Client: Which surface does this nanobody cover? The target is a GSKIP domain-containing protein from Physalacriaceae.

Target sequence: MSSPAGTSSMPSAFLANELQLALSEQHFGIQCFSILSSSTPLVAKASVTLLDGEKLQLVLTGRGYFIEGGSKQASSLNLKVFETVEELLQSVSDIYAEKRREVLWNKLEKLA

Starting nanobody: EVQLVESGGGLVQAGGSLRLSCAASGFLTPNEVMGWYRQAPGKQRVVVASIDKDGNTLYPDSVKGRFTISRDNAKNTVYLQMNSLKPEDTAVYYCAKVSLSEDLYAHWGQGTQVTVSS

The predicted pose of the binder on its target:
């Protein structure tokens, strides 16, 4: 996708658009997500429902992805910043990790 | 340019072991994995092991428990330890760097022959 000057997302919406794109790629391993209206130009937030029904509040900043609340509280994961949404989801959801492995294997077999 | 160089192939008797090495240039992104494929004479090339940047591995049932893929990030080298080898494991083994993006593609090595005699 190309974002021509003057017709692309405003700088203030850039992080929210990035978070939307990143989560949309995870449909195989999460139930659903929504970008929260509490998002700002510097902090994008989303509600993510995992395949087991648990919910997380996900945050993207210039420093990366992290968890801000959810069904699991006050763990070392709440302090950790992840470089990718995939790393974050693998660390909090065994079901996501298994679905990701299934997608990976199917792609590897298509190359053969 | 990505370069992959396999080594360690050879002739081994059934029940024996071999360790394949793959010198691979470059860093793995989250959407890339390293894999080992094999191609027996007259057969389709098939994946036998994969490892991602976090060390997670996958194997088909035909080699699970006998083959182990590993990676040394400091040396940019991927290994395939093959134990309890069977004549059915005879094949050319290829190292691959696989992009899992929508444009699914791989960089392949030249291959190394493994021959398991009964």
């Amino acid at each position: 996708m190309s974002s021509p000057a003057g017709t692309s997302s405003m700088p203030s919406a850039f992080l929210a658009n990035e978070l939307q794109l990143a989560l949309s790629e995870q449909h195989f391993g999460i139930q659903c997500f929504s970008i929260l209206s509490s998002s700002t130009p510097l902090v994008a937030k989303a509600s993510v429902t995992l395949l087991d029904g648990e919910k997380l509040q996900l945050v993207l900043t210039g420093r990366g992805y992290f968890i801000e609340g959810g069904s699991k509280q006050a763990s070392s994961l709440n302090l950790k910043v992840f470089e990718t949404v995939e790393e974050l989801l693998q660390s909090v959801s065994d079901i996501y990790a298994e679905k990701r492995r299934e997608v990976l294997w199917n792609k590897l077999e298509k190359l053969a | 340019e990505v370069q992959l160089v396999e080594s360690g192939g050879g002739l081994v008797q059934a029940g024996g072991s071999l360790r394949l090495s793959c010198a691979a240039s470059g860093f793995l992104t989250p959407n890339e994995v390293m894999g080992w494929y094999r191609q027996a004479p007259g057969k389709q090339r098939v994946v036998v092991a994969s490892i991602d940047k976090d060390g997670n591995t996958l194997y088909p049932d035909s080699v699970k428990g006998r083959f182990t893929i590993s990676r040394d990030n400091a040396k940019n080298t991927v290994y395939l330890q093959m134990n309890s080898l069977k004549p059915e494991d005879t094949a050319v083994y290829y190292c691959a760097k696989v992009s899992l993006s929508e444009d699914l593609y791989a960089h392949w090595g030249q291959g190394t022959q493994v021959t398991v005699s009964s």

Consultant: It covers the target's C-terminal helix, where Leu104, Trp105, Leu108 and Leu111 form a hydrophobic strip bordered by Arg100, Arg101 and Lys107. It also reaches a polar, acidic patch around the target's Thr84 and Glu87. Numbering is sequential along each chain, with no antibody scheme. Every structure and effect here comes from computational prediction rather than measurement.

Client: Does L58Q, in CDR2, compromise binding relative to the starting design?

Consultant: No, it is predicted to match it. Binder Leu58 lies against the target's Arg101, Leu104 and Trp105. Glutamine gives up Leu104 but hydrogen-bonds to the Arg101 backbone, while binder Val33 picks up target Leu108. The gains and loss plausibly cancel, and the starting design remains the incumbent.

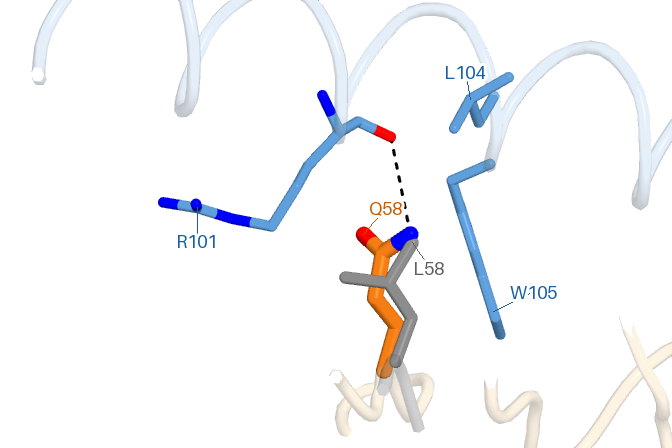
L58Q beside target Arg101, Leu104 and Trp105, with the old side chain gray, the new one orange and target residues blue. Each close-up shows one of several predicted models, with close polar atoms joined by dashes; only those that persist from model to model count as bonds in the text.

Client: Evaluate the effect of V98I, in CDR3, on affinity.

Consultant: No discernible effect is predicted. Both side chains meet the target's Leu108 and Leu111. Binder Tyr37 and Ser50 gain contacts with that same pair, but without apparent benefit, so the incumbent stays.

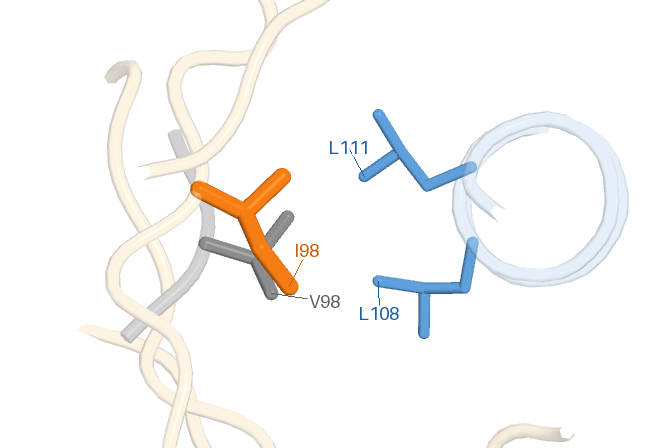
V98I with target Leu108 and Leu111.

Client: If I drop K53Y, in CDR2, from the panel, do I miss a better binder?

Consultant: Yes, keep it; it is predicted to bind better. Binder Lys53 forms a salt bridge with target Glu87. Tyrosine instead rests on target Thr84, and binder Asp54 gains a hydrogen bond to that threonine. These contacts may be worth more than a charge pair competing with water. This mutant becomes the incumbent.

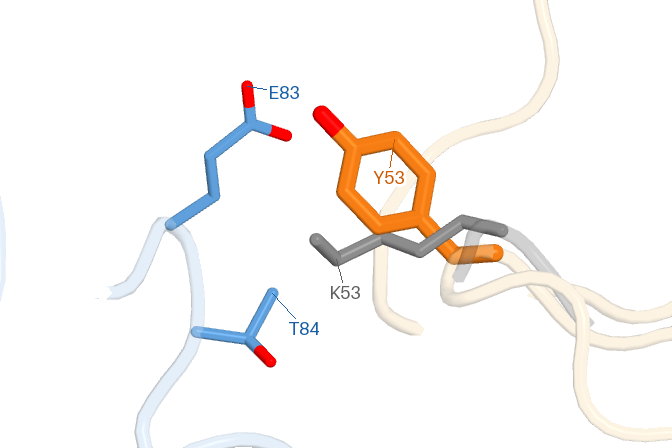
K53Y near target Glu83 and Thr84, with the old binder laid onto the new pose.

Client: Does L100Y, in CDR3, compromise binding relative to the incumbent?

Consultant: Yes, predicted binding weakens. Binder Leu100 touches target Leu104 and Lys107, and its backbone hydrogen-bonds to the lysine. Tyrosine keeps Leu104 but exchanges Lys107 for target Arg100. Meanwhile, binder Asp52 loses its salt bridge to that arginine, and binder Pro30 and Tyr53 leave target Thr84. In this setting, the ring seems to unsettle its neighbors.

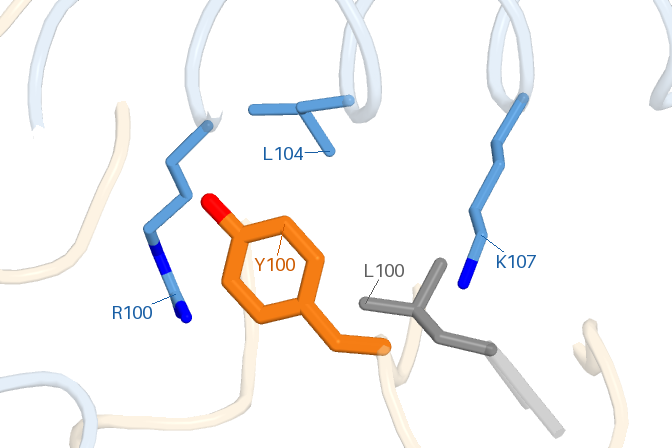
L100Y with target Arg100, Leu104 and Lys107.

Client: How does L58F, in CDR2, affect affinity?

Consultant: Predicted affinity falls sharply. The mutant has no reliable pose, so its contacts cannot be read. Since leucine and glutamine both fit beside target Arg101 and Trp105, a rigid ring may simply be too bulky there.

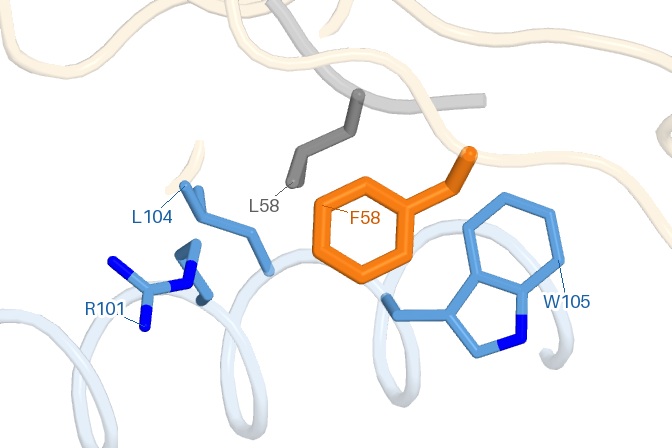
L58F with target Arg101, Leu104 and Trp105.

Client: Would leaving out Y53H, in CDR2, mean missing a better binder?

Consultant: No, drop it; modelled binding declines. Histidine loses the tyrosine's contact with target Thr84 and finds no lasting replacement, perhaps because its smaller ring falls short. Binder Val33 gains target Leu104, which does not make up the difference.

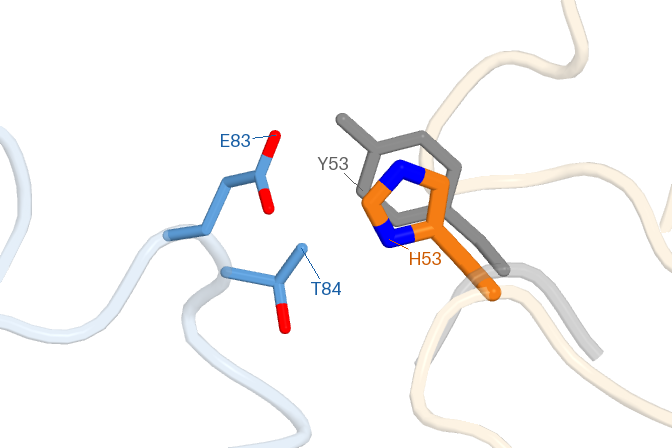
Y53H near target Glu83 and Thr84.

Client: Does Y53G, at the same position, compromise binding?

Consultant: Yes, the prediction is weaker binding. With no side chain, glycine loses target Thr84, and binder Asp54 loses its hydrogen bond there too, although binder Val33 again reaches target Leu104. The tyrosine may help seat this part of the loop.

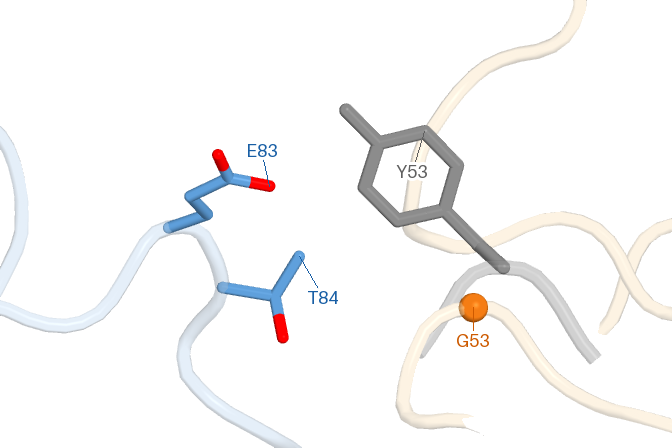
Y53G near target Glu83 and Thr84.

Client: Evaluate L104Y, in the binder's CDR3.

Consultant: Computed affinity decreases. Tyrosine meets target Lys107 and Leu111 just as leucine does, but binder Leu58 loses touch with the target's own Leu104. The larger side chain may shift how the nanobody lies along the helix.

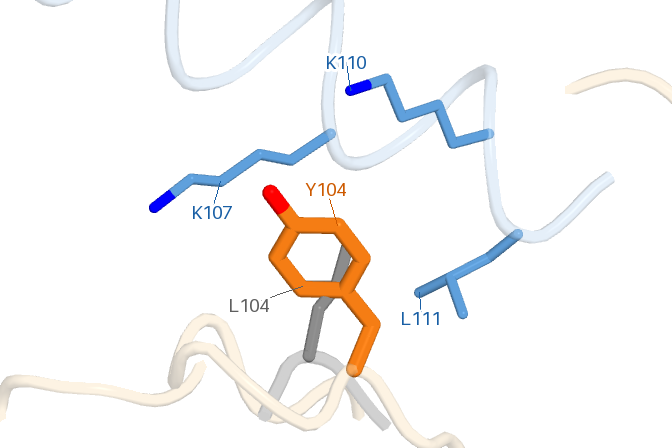
Binder L104Y with target Lys107, Lys110 and Leu111.

Client: Suppose I drop A106F, in CDR3. Do I miss a better binder?

Consultant: No, binding is expected to decline. Phenylalanine keeps the alanine's contact with target Leu111, but binder Leu104 loses that residue, and binder Leu100 no longer rests against target Lys107. The ring probably crowds the other CDR3 side chains.

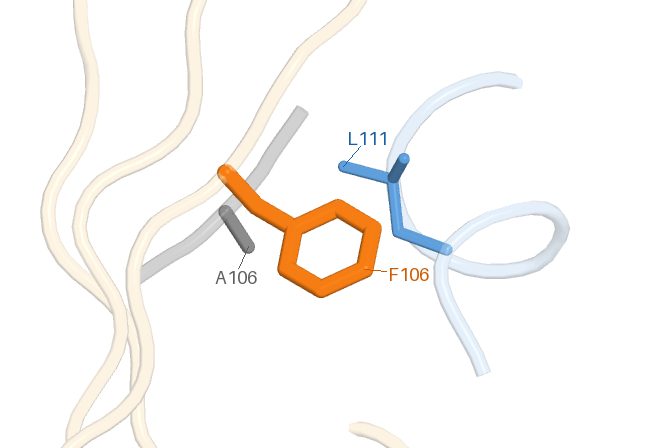
A106F with target Leu111.

Client: Does D54Y, in CDR2, compromise binding relative to the incumbent?

Consultant: No, it is a predicted improvement. Binder Asp54 hydrogen-bonds to target Thr84 but puts a negative charge near target Glu87. Tyrosine keeps the bond and lies against the target's Glu86, Glu87 and Arg100, so both charge relief and added packing may contribute. Binder Tyr53 leaves Thr84 and now engages target Glu83. The incumbent becomes K53Y/D54Y.

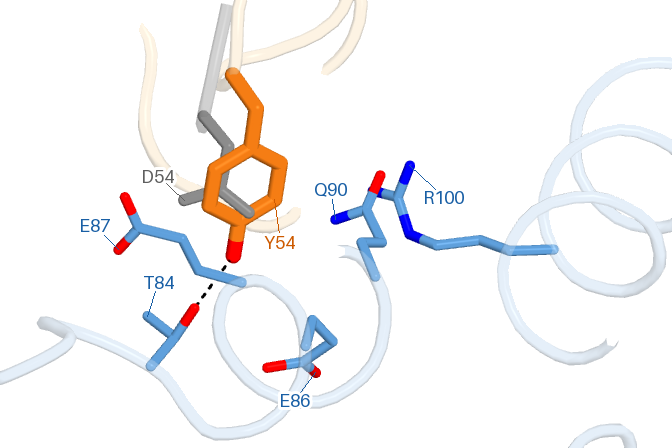
D54Y with target Thr84, Glu86, Glu87, Gln90 and Arg100.

Client: What does Y53I do to affinity in this background?

Consultant: Predicted affinity decreases. Binder Tyr53 both leans on target Glu83 and hydrogen-bonds to it, whereas isoleucine holds no stable contact. It lacks the reach and the hydroxyl, suggesting that hydrophobicity alone is insufficient here.

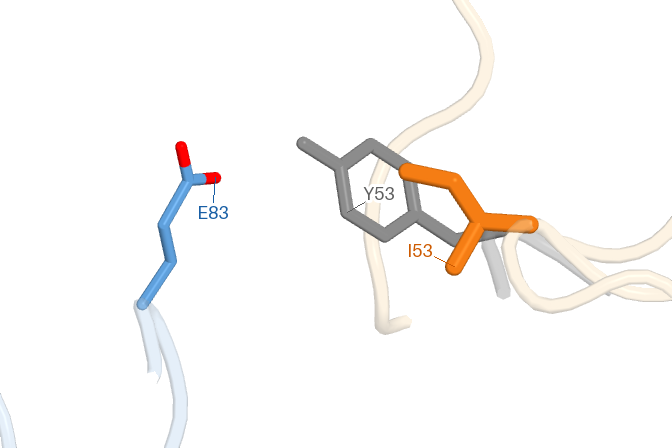
Y53I near target Glu83.

Client: Would dropping D52I, in CDR2, cost me a better binder?

Consultant: No, drop it; predicted binding declines steeply. Binder Asp52 forms a salt bridge with target Arg100, while isoleucine only grazes target Leu104. Binder Tyr53, Tyr54 and Asn56 also lose their respective hydrogen bonds to target Glu83, Thr84 and Gln90. The tyrosines make new contacts with target Arg100 and Glu87, but these do not compensate. The salt bridge appears to organize the whole loop.

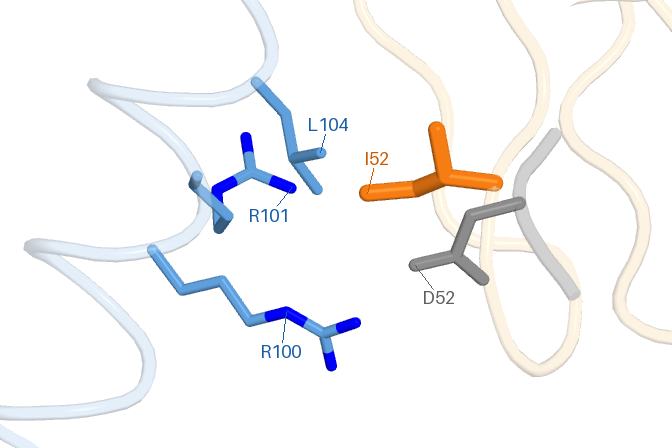
D52I with target Arg100, Arg101 and Leu104.

Client: Does V98I, in CDR3, compromise binding on the present incumbent?

Consultant: No, the two are predicted to bind about equally. Valine touches target Leu108 and Leu111, while isoleucine here keeps only Leu111. The extra methyl group seems tolerated without being useful, and the incumbent is unchanged.

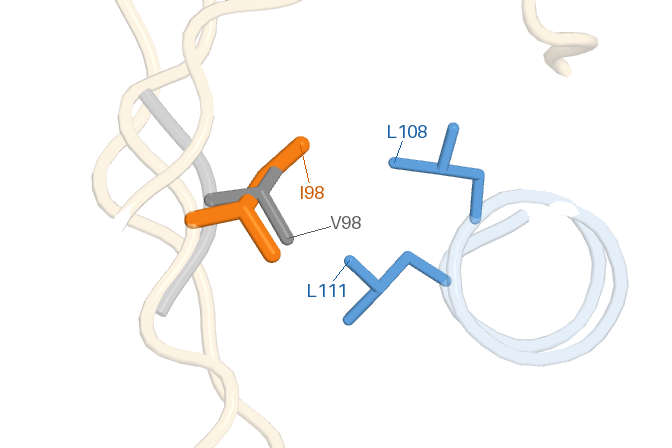
V98I beside target Leu108 and Leu111.

Client: Evaluate Y53L/Y54D/S99N, which spans CDR2 and CDR3.

Consultant: Computed affinity drops a long way. The binder's two tyrosines cover target Glu83, Thr84, Glu86, Glu87 and Arg100, and neither replacement keeps a steady contact. Binder Asn56 also loses its bond to target Gln90. Binder position 99 has no regular partner before or after, so the CDR2 losses are the likelier cause, though the mutations are not separated.

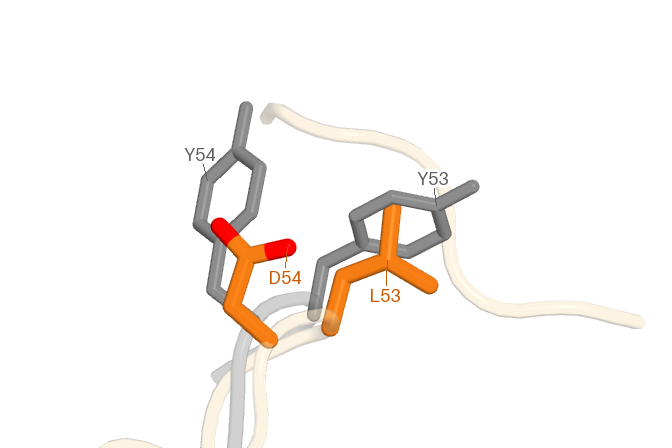
Y53L/Y54D, with the old binder laid onto the new pose and no target residue close enough to draw.

Client: If I omit Y54D/S99N/E102P, across the same loops, do I miss a better binder?

Consultant: No, modelled binding declines. Binder Asp54 still touches target Glu87, but it loses the tyrosine's bond to target Thr84 and sits near the like charges of target Glu83 and Glu87. Binder Asn56 again lets go of target Gln90. Neither CDR3 position engages the target steadily before or after. Repulsion is a reasonable explanation, although proline could also alter the loop's shape.

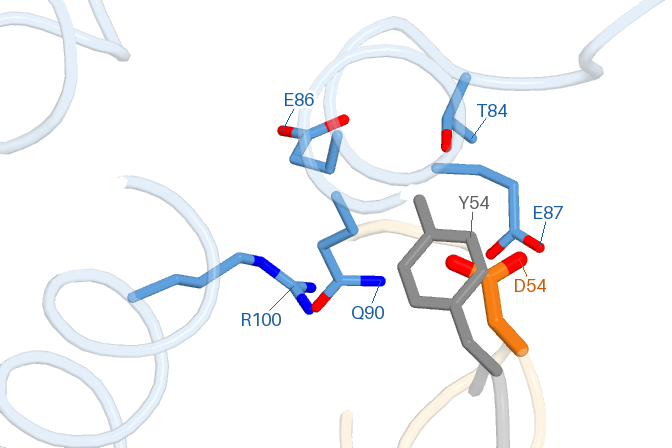
Y54D with target Thr84, Glu86, Glu87, Gln90 and Arg100.

Client: Does V33Y/L58W/Y59L, in CDR1 and CDR2, compromise binding?

Consultant: Yes, severely, according to the prediction. In the incumbent, Val33 meets target Leu104, Leu58 meets target Arg101, Leu104 and Trp105, and Tyr59 brushes that tryptophan. The mutant cannot be placed with confidence. Crowding at binder position 58 would agree with L58F, but any of these mutations could contribute.

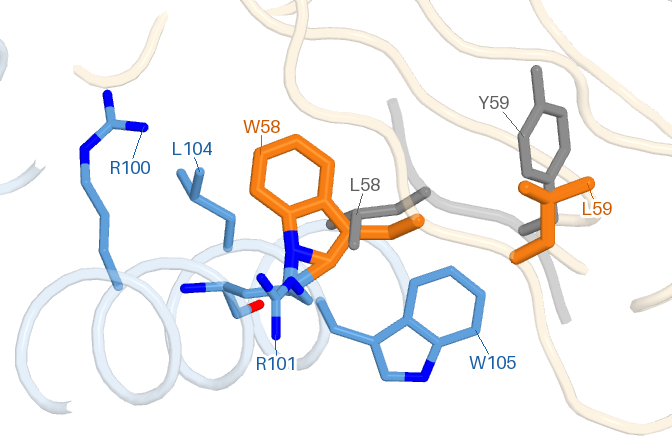
L58W/Y59L with target Arg100, Arg101, Leu104 and Trp105.

Client: What is the effect of Y59W, in CDR2, on affinity?

Consultant: Affinity is predicted to decrease. Either ring only skims target Trp105, so the contacts do not explain this result.

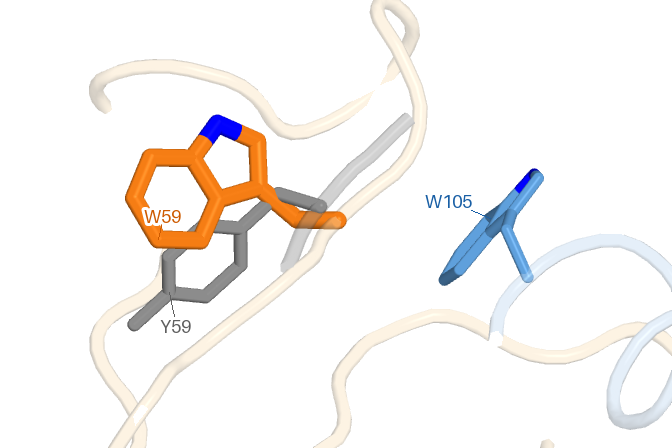
Y59W near target Trp105.

Client: Would dropping V98I/S99N/L100Y, all in CDR3, mean missing a better binder?

Consultant: Yes, keep it; it is predicted to bind better and becomes the incumbent. Binder Ile98 retains target Leu108 and Leu111, and binder Asn99, like serine, has no steady partner. Binder Tyr100 preserves the leucine's contact with target Leu104 and its backbone bond to target Lys107, adding a hydrogen bond to target Arg100.

Unlike in the earlier L100Y mutant, the salt bridge from binder Asp52 survives. The neighboring mutations or the presence of binder Tyr54 may let the ring settle differently, but no single mutation can take the credit.

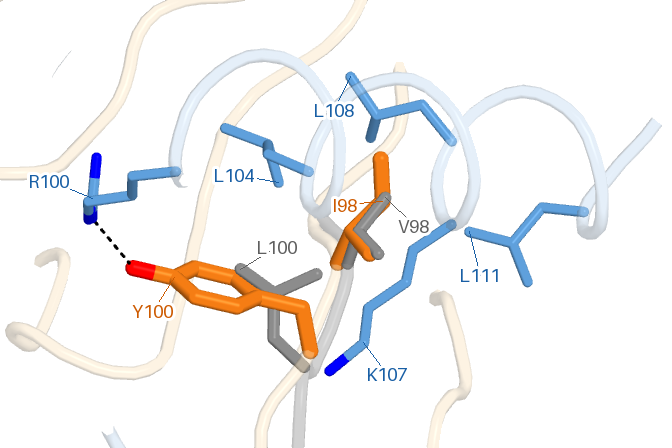
V98I/L100Y with target Arg100, Leu104, Lys107, Leu108 and Leu111.

Client: Which design comes out best overall?

Consultant: K53Y/D54Y/V98I/S99N/L100Y. It is predicted to bind far better than the starting nanobody, though confidence in its modelled interface is only moderate.

Final sequence: EVQLVESGGGLVQAGGSLRLSCAASGFLTPNEVMGWYRQAPGKQRVVVASIDYYGNTLYPDSVKGRFTISRDNAKNTVYLQMNSLKPEDTAVYYCAKINYSEDLYAHWGQGTQVTVSS

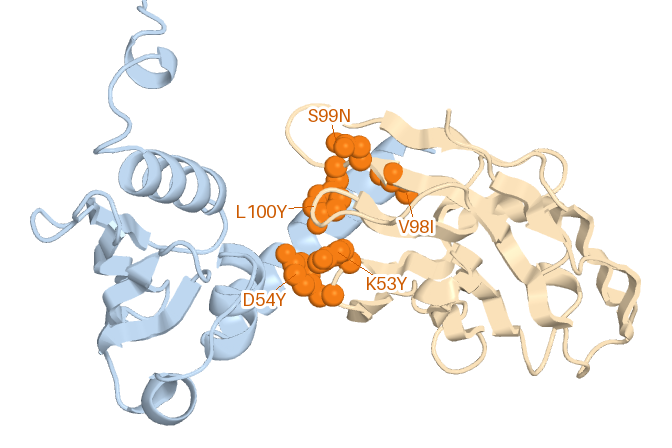
The whole final complex, with the target pale blue, the binder pale orange and side chains that differ from the start as orange spheres.

Client: What does this target want from a binder?

Consultant: At the polar patch, the predictions favor an aspartate at binder position 52 to pair with target Arg100, followed by tyrosines at 53 and 54. These uncharged rings provide packing along with hydrogen bonds to target Glu83 and Thr84, while binder Asn56 bonds to target Gln90.

Along the hydrophobic helix, they favor modest side chains on the binder: leucine at 58, where glutamine also serves, valine or isoleucine at 98, leucine at 104 and alanine at 106. The binder's framework residues Tyr37, Val47, Pro60 and Trp108 cover more of that strip, although no mutation tests them. Tyrosine at binder position 100 is favored only in company, here with Tyr54, Ile98 and Asn99.

The predictions argue against losing the binder's salt bridge at 52, putting smaller side chains at 53, or returning a negative charge to 54. They also disfavor aromatic bulk at binder positions 58, 104 and 106, and tryptophan at 59.